Replacements in a nanobody against a FERM domain-containing protein

The target is a FERM domain-containing protein from Eumetazoa.

Target sequence: MSERPRHFSKMTEGRRCQVHLLDDRKLDLLVQPKLMAKDLLDLVASHFNLKEKEYFGISYTDETGHFSWLQLDRRVLEHEFPKKSGPIVLYFCVRFYIESISYLKDNATIELFFLNAKSC

Starting nanobody, numbered sequentially along the chain: EVQLVESGGGLVQPGGSLRLSCAASGFSIRDGAMAWFRQAPGKEREGVSGISPKLGVSYYADSVKGRFTISSDNAKNTVYLQMNSLRPEDTAVYYCARNENKYNPFLDESNYDYWGKGTLVTVSS

Backbone model:
Amino acid sequence: MSERPRHFSKMTEGRRCQVHLLDDRKLDLLVQPKLMAKDLLDLVASHFNLKEKEYFGISYTDETGHFSWLQLDRRVLEHEFPKKSGPIVLYFCVRFYIESISYLKDNATIELFFLNAKSC
Amino acid sequence: EVQLVESGGGLVQPGGSLRLSCAASGFSIRDGAMAWFRQAPGKEREGVSGISPKLGVSYYADSVKGRFTISSDNAKNTVYLQMNSLRPEDTAVYYCARNENKYNPFLDESNYDYWGKGTLVTVSS
């Protein structure tokens, strides 16, 4: 269990994260190493009372400047974020294509798809 | 029986520090989210900070971000609020609250179903 080095951060210290929401708002969080990406998605979905969360994901900009998706079966802090000061910047986005908005059951979901099309 | 007992309030000068404790019994603080709210005389109660001990995530109101730190000790079933750089406007009764049905640490008061009696913090020169 030697893979938890403290060269870059203390083991008990959380990392600041900003989650950009589709309505121009941000969530300012302190994230501990154990937070799973799927649990972060669940938290953001609950903020919107979103039930149909399977269409959405959390993205970030990698070291090469391209968007990548948090892998839902991994911890948030295990992803490779750009090495710069300040909070980790994350984005709540639609991830999966649908052929028609008629597949969506809830108004909250439909509104978020609309906001995503305007912002992305 | 569920109980939340706050302690650590008192009189402190501006710029000072206090650490509040919330001892929980009758449930595990890991089974949901815990938060601190506060109410100044004549004002509505407002959220201060929330924590999800199981998930490992905390949330802060803008007015306290950078000055207050919420934490938990799962072995003692206790939540803490470290308050630094206190200001007169931080004067309030501080309440510990539980959200058993969700792990989210957000500060929507309607999501919190159990409340302590509160502990008074007075920041005065």

Nothing here is measured in a laboratory: every structure and every outcome is a computed prediction.

Problem: The starting nanobody is our first reference. In its CDR2, P53 makes a backbone hydrogen bond to target K34, V57 rests against target L29 and L35, and Y59 also meets L29. If we make P53K/V57S/Y59L, do we lose predicted affinity?

Solution: Yes, predicted affinity falls sharply, and the variant cannot be placed reliably on the target. Poorer cover for the target's leucines is a plausible cause, but no single replacement can be blamed.

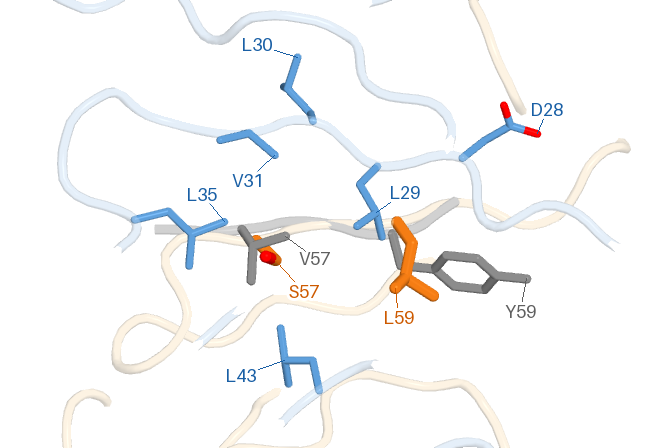
V57S and Y59L, laid onto the reference pose near target L29 and L35, with old side chains gray, new ones orange and target residues blue. Here and below, any dashes link polar atoms that lie close in one sampled model; the discussion ignores those that don't recur across predictions.

Problem: Binder S58, in CDR2, shares a backbone-to-backbone hydrogen bond with target L30. What consequence does S58Q have for binding?

Solution: Modelled binding becomes weaker, so the reference stays. The glutamine keeps the backbone bond, lies against L30 and hydrogen bonds to target Q32, while binder Y59 and F106 reach target D28 and H47, respectively. These added contacts do not explain the loss.

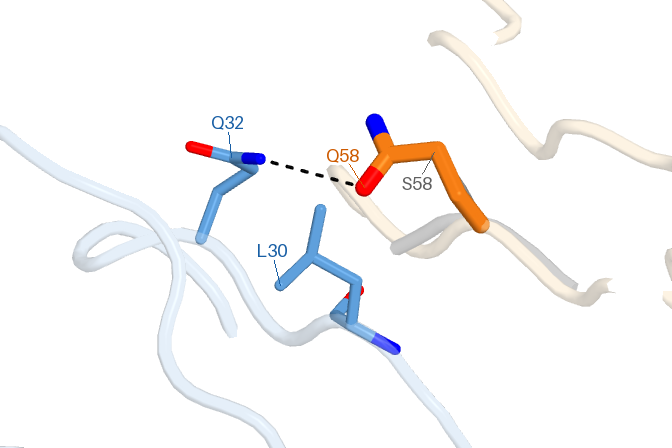
S58Q beside target L30 and Q32.

Problem: Binder P105, in CDR3, sits against target L43 on a helix. Does the P105R variant lose affinity for the target?

Solution: Yes, much of the predicted affinity is lost, and no dependable bound arrangement emerges. A long, charged arginine probably suits the leucine surface poorly, and removing proline may also loosen the loop.

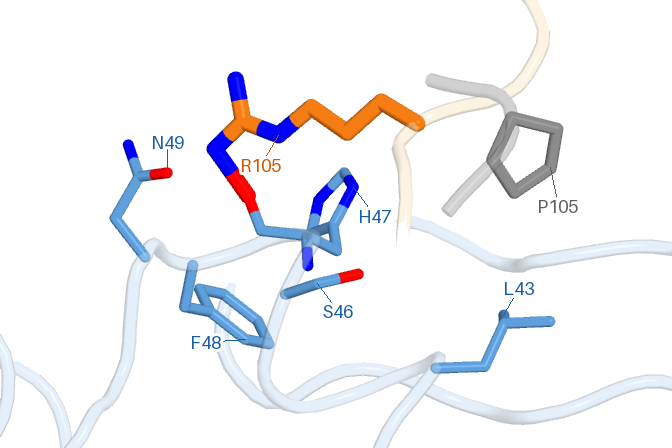
P105R near target L43, S46 and H47.

Problem: Binder Y103, in CDR3, only grazes target L43. Is Y103F expected to enhance or reduce affinity?

Solution: It is expected to do neither, and tyrosine stays. Phenylalanine makes the same glancing contact, which suggests that the hydroxyl contributes little in this reference.

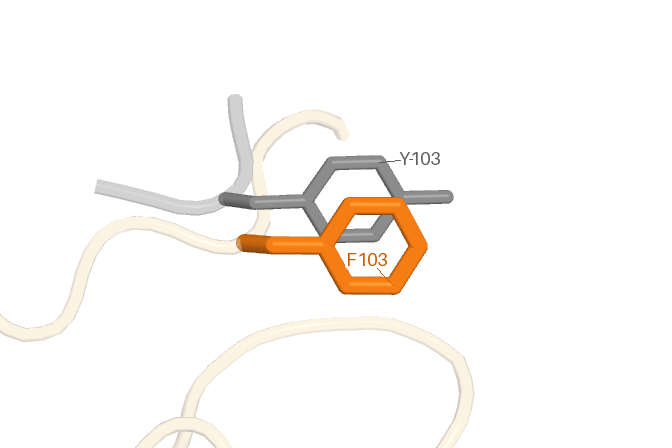
Y103F, with no target residue close enough to be drawn.

Problem: Binder F106, in CDR3, lies against target L27 and L43. Suppose F106S is introduced. What happens to binding?

Solution: It is predicted to weaken greatly, leaving the nanobody's position uncertain. A small, polar serine probably cannot replace a ring that spans leucines from a target strand and a target helix.

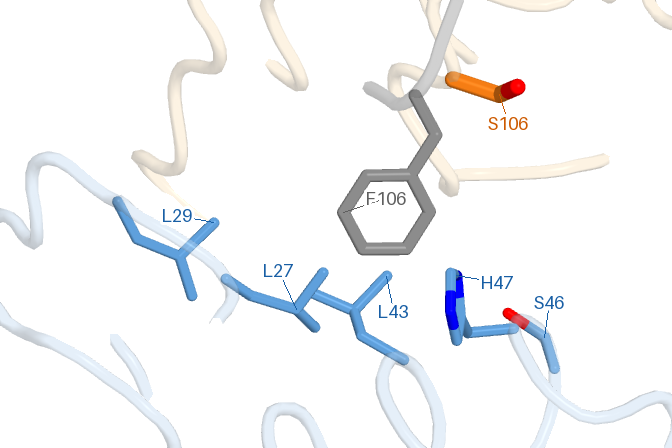
F106S, laid onto the reference pose near target L27, L43 and H47.

Problem: Binder P53, in CDR2, has a backbone hydrogen bond to target K34. Is the interaction with the target likely to be reinforced by P53I?

Solution: Yes, it is predicted to be reinforced, and this variant becomes the reference. Isoleucine keeps the same bond and adds no contact, so the cause is unclear. Release from proline's backbone constraint may let CDR2 settle more comfortably.

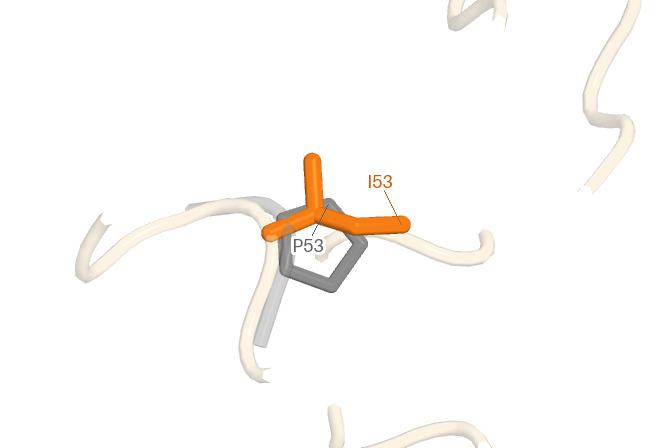
P53I, with no target residue near enough to be shown.

Problem: The ring of binder F106 bridges target L27 and L43. If we make F106Y, do we lose affinity?

Solution: Yes, computed affinity falls steeply, and the reference keeps phenylalanine. Tyrosine retains both leucine contacts, reaches target H47 and hydrogen bonds to the backbone of L43. Nothing in those contacts accounts for the drop.

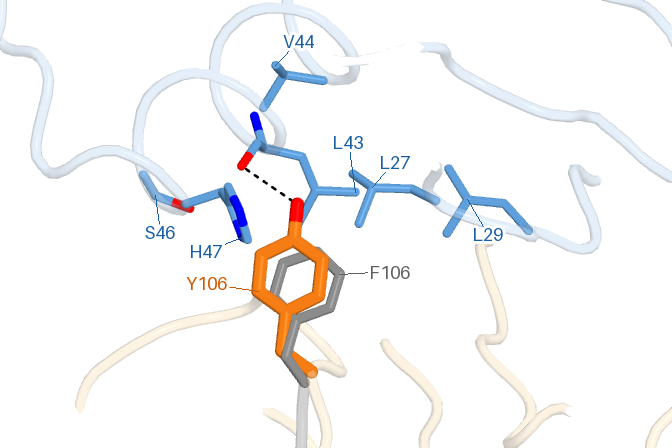
F106Y among target L27, L43 and H47.

Problem: In the current reference, binder Y103 hydrogen bonds to target D39 and lies along D39, D42 and L43 of the helix. What consequence does Y103G have for binding?

Solution: Predicted binding becomes weaker. Glycine makes no lasting contact, and binder R30 no longer sits near the like charge of target K34. Losing the tyrosine's hold on the helix probably outweighs any relief from that repulsion.

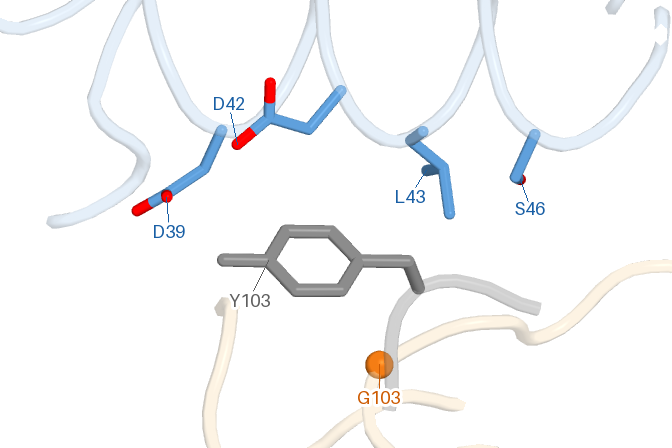
Y103G beside target D39, D42 and L43.

Problem: Binder S58 pairs with the backbone of target L30. In CDR3, N101 brushes target S46, and K102 has no regular partner. Does the S58Q/N101D/K102I variant lose affinity?

Solution: No, it gains predicted affinity and becomes the reference. Q58 keeps the backbone bond, leans on L30 and hydrogen bonds to target Q32, and binder F106 reaches target H47. D101 and I102 stay as peripheral as their predecessors. Since S58Q alone is unfavorable in the starting nanobody, the gain seems to depend on its company, whether the CDR3 replacements or the earlier P53I.

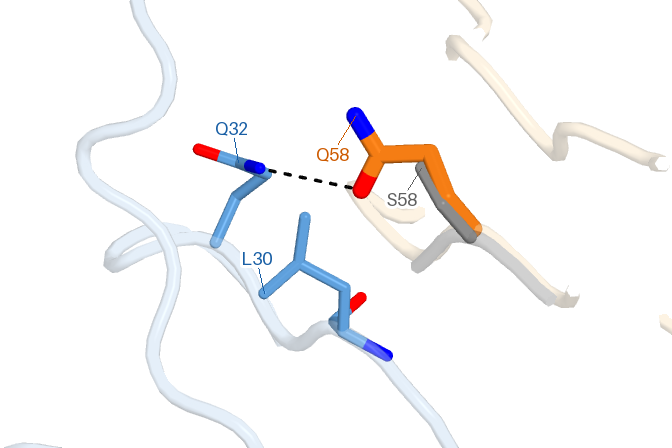
S58Q, one of this trial's replacements, with target L30 and Q32.

Problem: Binder Y103 still hydrogen bonds to target D39 and covers D39, D42 and L43. Is Y103G expected to enhance or reduce affinity in this reference?

Solution: It is expected to reduce it greatly. Glycine again has no persistent contact, and binder F106 loses touch with target H47. The tyrosine may therefore both grip the helix and help position the rest of CDR3.

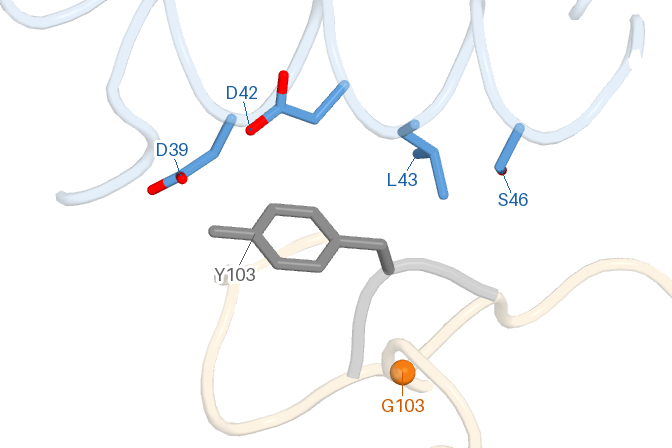
Y103G facing target D39, D42, L43 and S46.

Problem: In CDR2, binder V57 touches target L29 and L43, and binder Y59 touches target L27 and L29. In CDR3, Y103 holds target D39, D42 and L43. Suppose V57L/Y59G/Y103I is introduced. What happens to binding?

Solution: It is predicted to weaken severely, with no trustworthy placement on the target. Removing two aromatic rings probably strips away much of the contact surface, although the effects of the three replacements cannot be separated.

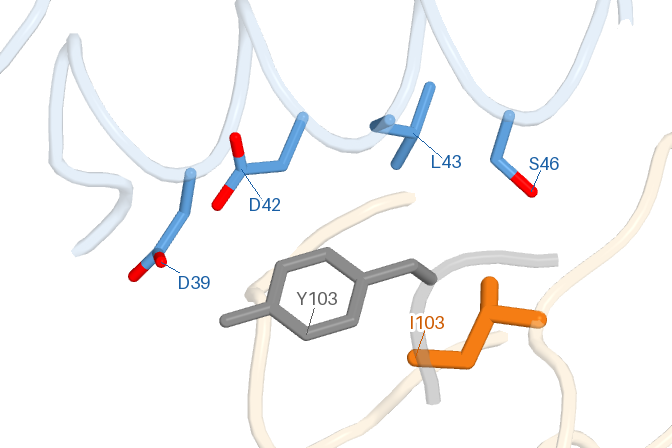
Y103I, laid onto the reference pose beside target D39, D42 and L43.

Problem: Binder G56, in CDR2, hydrogen bonds backbone to backbone with target Q32. Is the interaction likely to be reinforced by G56L?

Solution: No, the modelled interaction is badly undermined. Leucine presses against Q32, but the backbone bond disappears, as do the bonds from binder I53 to target K34 and from binder Q58 to Q32. New contacts of binder L55 with target L43 and binder N104 with target S46 do not compensate. A side chain here probably keeps the two backbones apart.

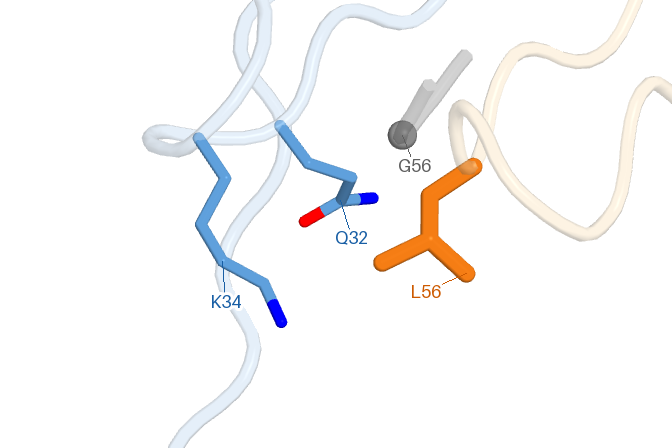
G56L next to target Q32 and K34.

Problem: Binder F106 now rests against target L27, L43 and H47. If we make F106Y in this reference, do we lose affinity?

Solution: No, we gain predicted affinity, and the variant becomes the reference. Tyrosine contacts target L27, S46 and H47 and hydrogen bonds to the L43 backbone. Binder L55 gains contact with L43, and binder Y103 gains a backbone hydrogen bond to S46. The bond to L43 also appears in the unfavorable F106Y trial, so it cannot be the whole explanation. The two backgrounds differ by S58Q/N101D/K102I, which may let CDR3 accommodate the hydroxyl.

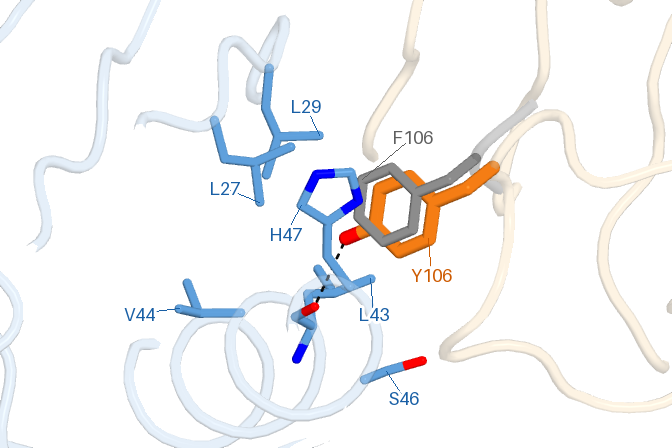
F106Y with target L27, L43, S46 and H47.

Problem: Binder Q58 touches and hydrogen bonds to target L30 and Q32. In CDR3, N104 skims target S46, while Y106 meets target L27, S46 and H47 and bonds to the L43 backbone. What consequence does Q58E/N104F/Y106F have for binding?

Solution: Computed binding becomes much weaker, and no reliable complex emerges. Y106F undoes a favorable replacement, but the new charge at 58 or the added bulk at 104 could also contribute.

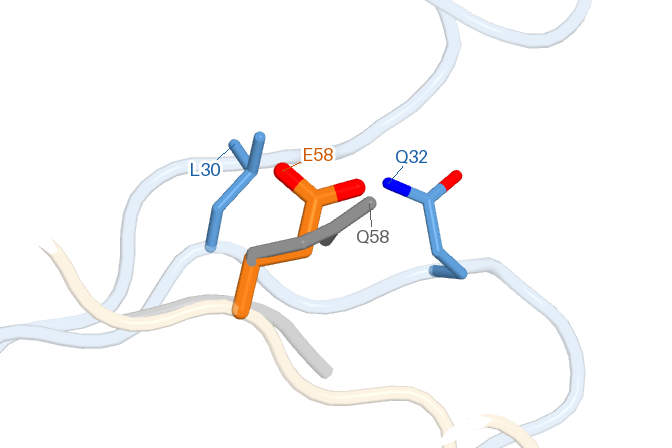
Q58E, laid onto the reference pose near target L30 and Q32.

Problem: Binder L55, in CDR2, nestles against target D39 and L43. Does the L55G variant lose affinity?

Solution: Yes, the predicted loss is large. Glycine only brushes target L35, binder Y59 loses target L27, and binder Y106 loses target S46. Binder V57 picks up L35 and binder D101 bonds to S46, but these apparently cannot replace the leucine's bulk against the helix.

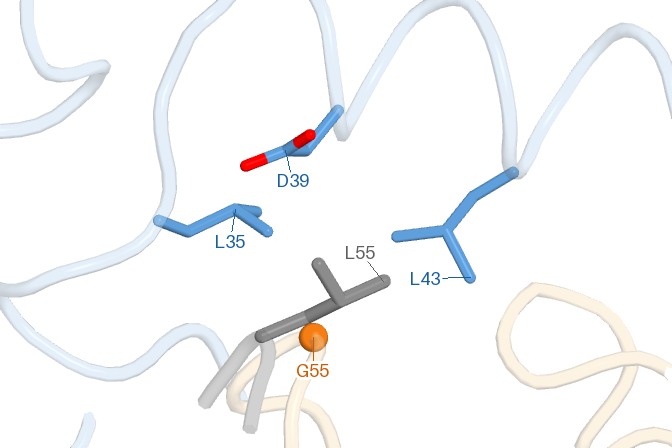
L55G near target L35, D39 and L43.

Problem: Binder I53, in CDR2, makes a backbone hydrogen bond to target K34. Is I53L expected to enhance or reduce affinity?

Solution: It is expected to do neither, so isoleucine stays. Leucine preserves the bond, which fits a position where the backbone matters more than the branching of the side chain.

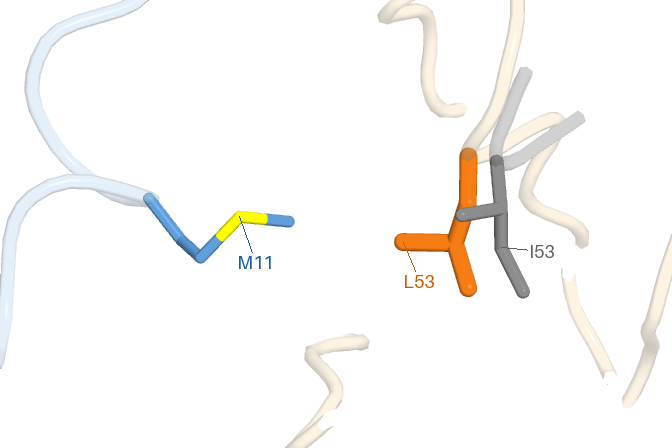
I53L with target M11.

Problem: Binder Y103 now lies against target D39 and D42, hydrogen bonds to D39 and has a backbone bond to target S46. Suppose Y103G is introduced here. What happens to binding?

Solution: It is predicted to weaken greatly. Only the backbone bond to S46 survives. All three Y103G trials thus suggest that the side chain's contact with the helix is what counts.

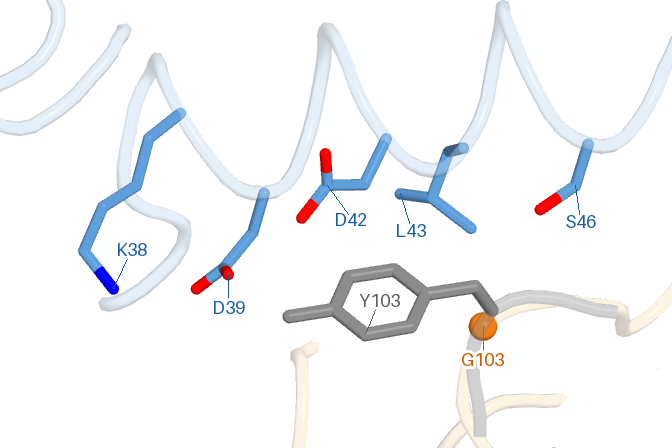
Y103G alongside target D39, D42 and S46.

Problem: In CDR2, L55 touches target D39 and L43, G56 pairs with the backbone of target Q32, and Y59 covers target L27 and L29. Is the interaction likely to be reinforced by L55A/G56D/Y59F?

Solution: No, it is predicted to be strongly undermined. A55 scarcely reaches target L35 and L43, D56 meets Q32 without the backbone bond, and F59 keeps only L27. Binder I53 and Q58 lose their backbone bonds too, although binder D101 and N104 engage target S46 and binder R30 leaves the like charge of target K34. The resemblance to G56L suggests disrupted backbone pairing, but this trial does not isolate G56D.

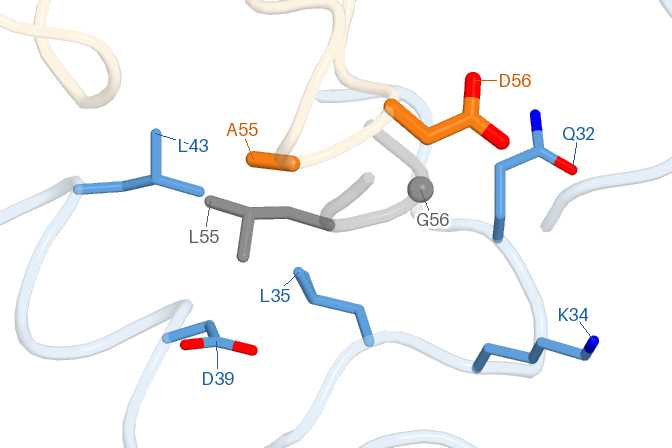
G56D and L55A near target Q32, K34, L35, D39 and L43.

The best design overall carries P53I/S58Q/N101D/K102I/F106Y. It is predicted to bind far better than the starting nanobody, and its interface is modelled with confidence.

Final sequence: EVQLVESGGGLVQPGGSLRLSCAASGFSIRDGAMAWFRQAPGKEREGVSGISIKLGVQYYADSVKGRFTISSDNAKNTVYLQMNSLRPEDTAVYYCARNEDIYNPYLDESNYDYWGKGTLVTVSS

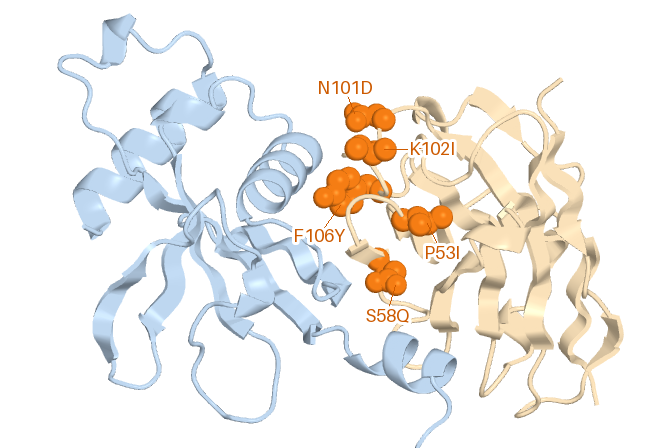
The whole final complex, with the target pale blue, the binder pale orange and the side chains that differ from the start as orange spheres.

Against this target, the predictions favor a CDR2 that comes close enough for backbone hydrogen bonds from binder positions 53, 56 and 58 to target K34, Q32 and L30, respectively. They favor glycine at 56, isoleucine or leucine at 53, and glutamine at 58 when accompanied by I53, D101 and I102. Binder L55, V57 and Y59 supply nonpolar cover for target L27, L29 and L43, though only L55 is tested alone. Framework K65 adds a salt bridge to target D28, whose worth is untested.

In CDR3, the predictions favor tyrosine at 103 against target D39 and D42, proline at 105 against target L43, and an aromatic ring at 106 beside target L27 and H47. Tyrosine is preferred at 106 with S58Q/N101D/K102I in place, and phenylalanine without them. The predictions argue against glycine at 55 or 103, a side chain at 56, arginine at 105 and serine at 106. They also warn against judging a replacement by its added contacts, since the same side chain can help in one background and hurt in another.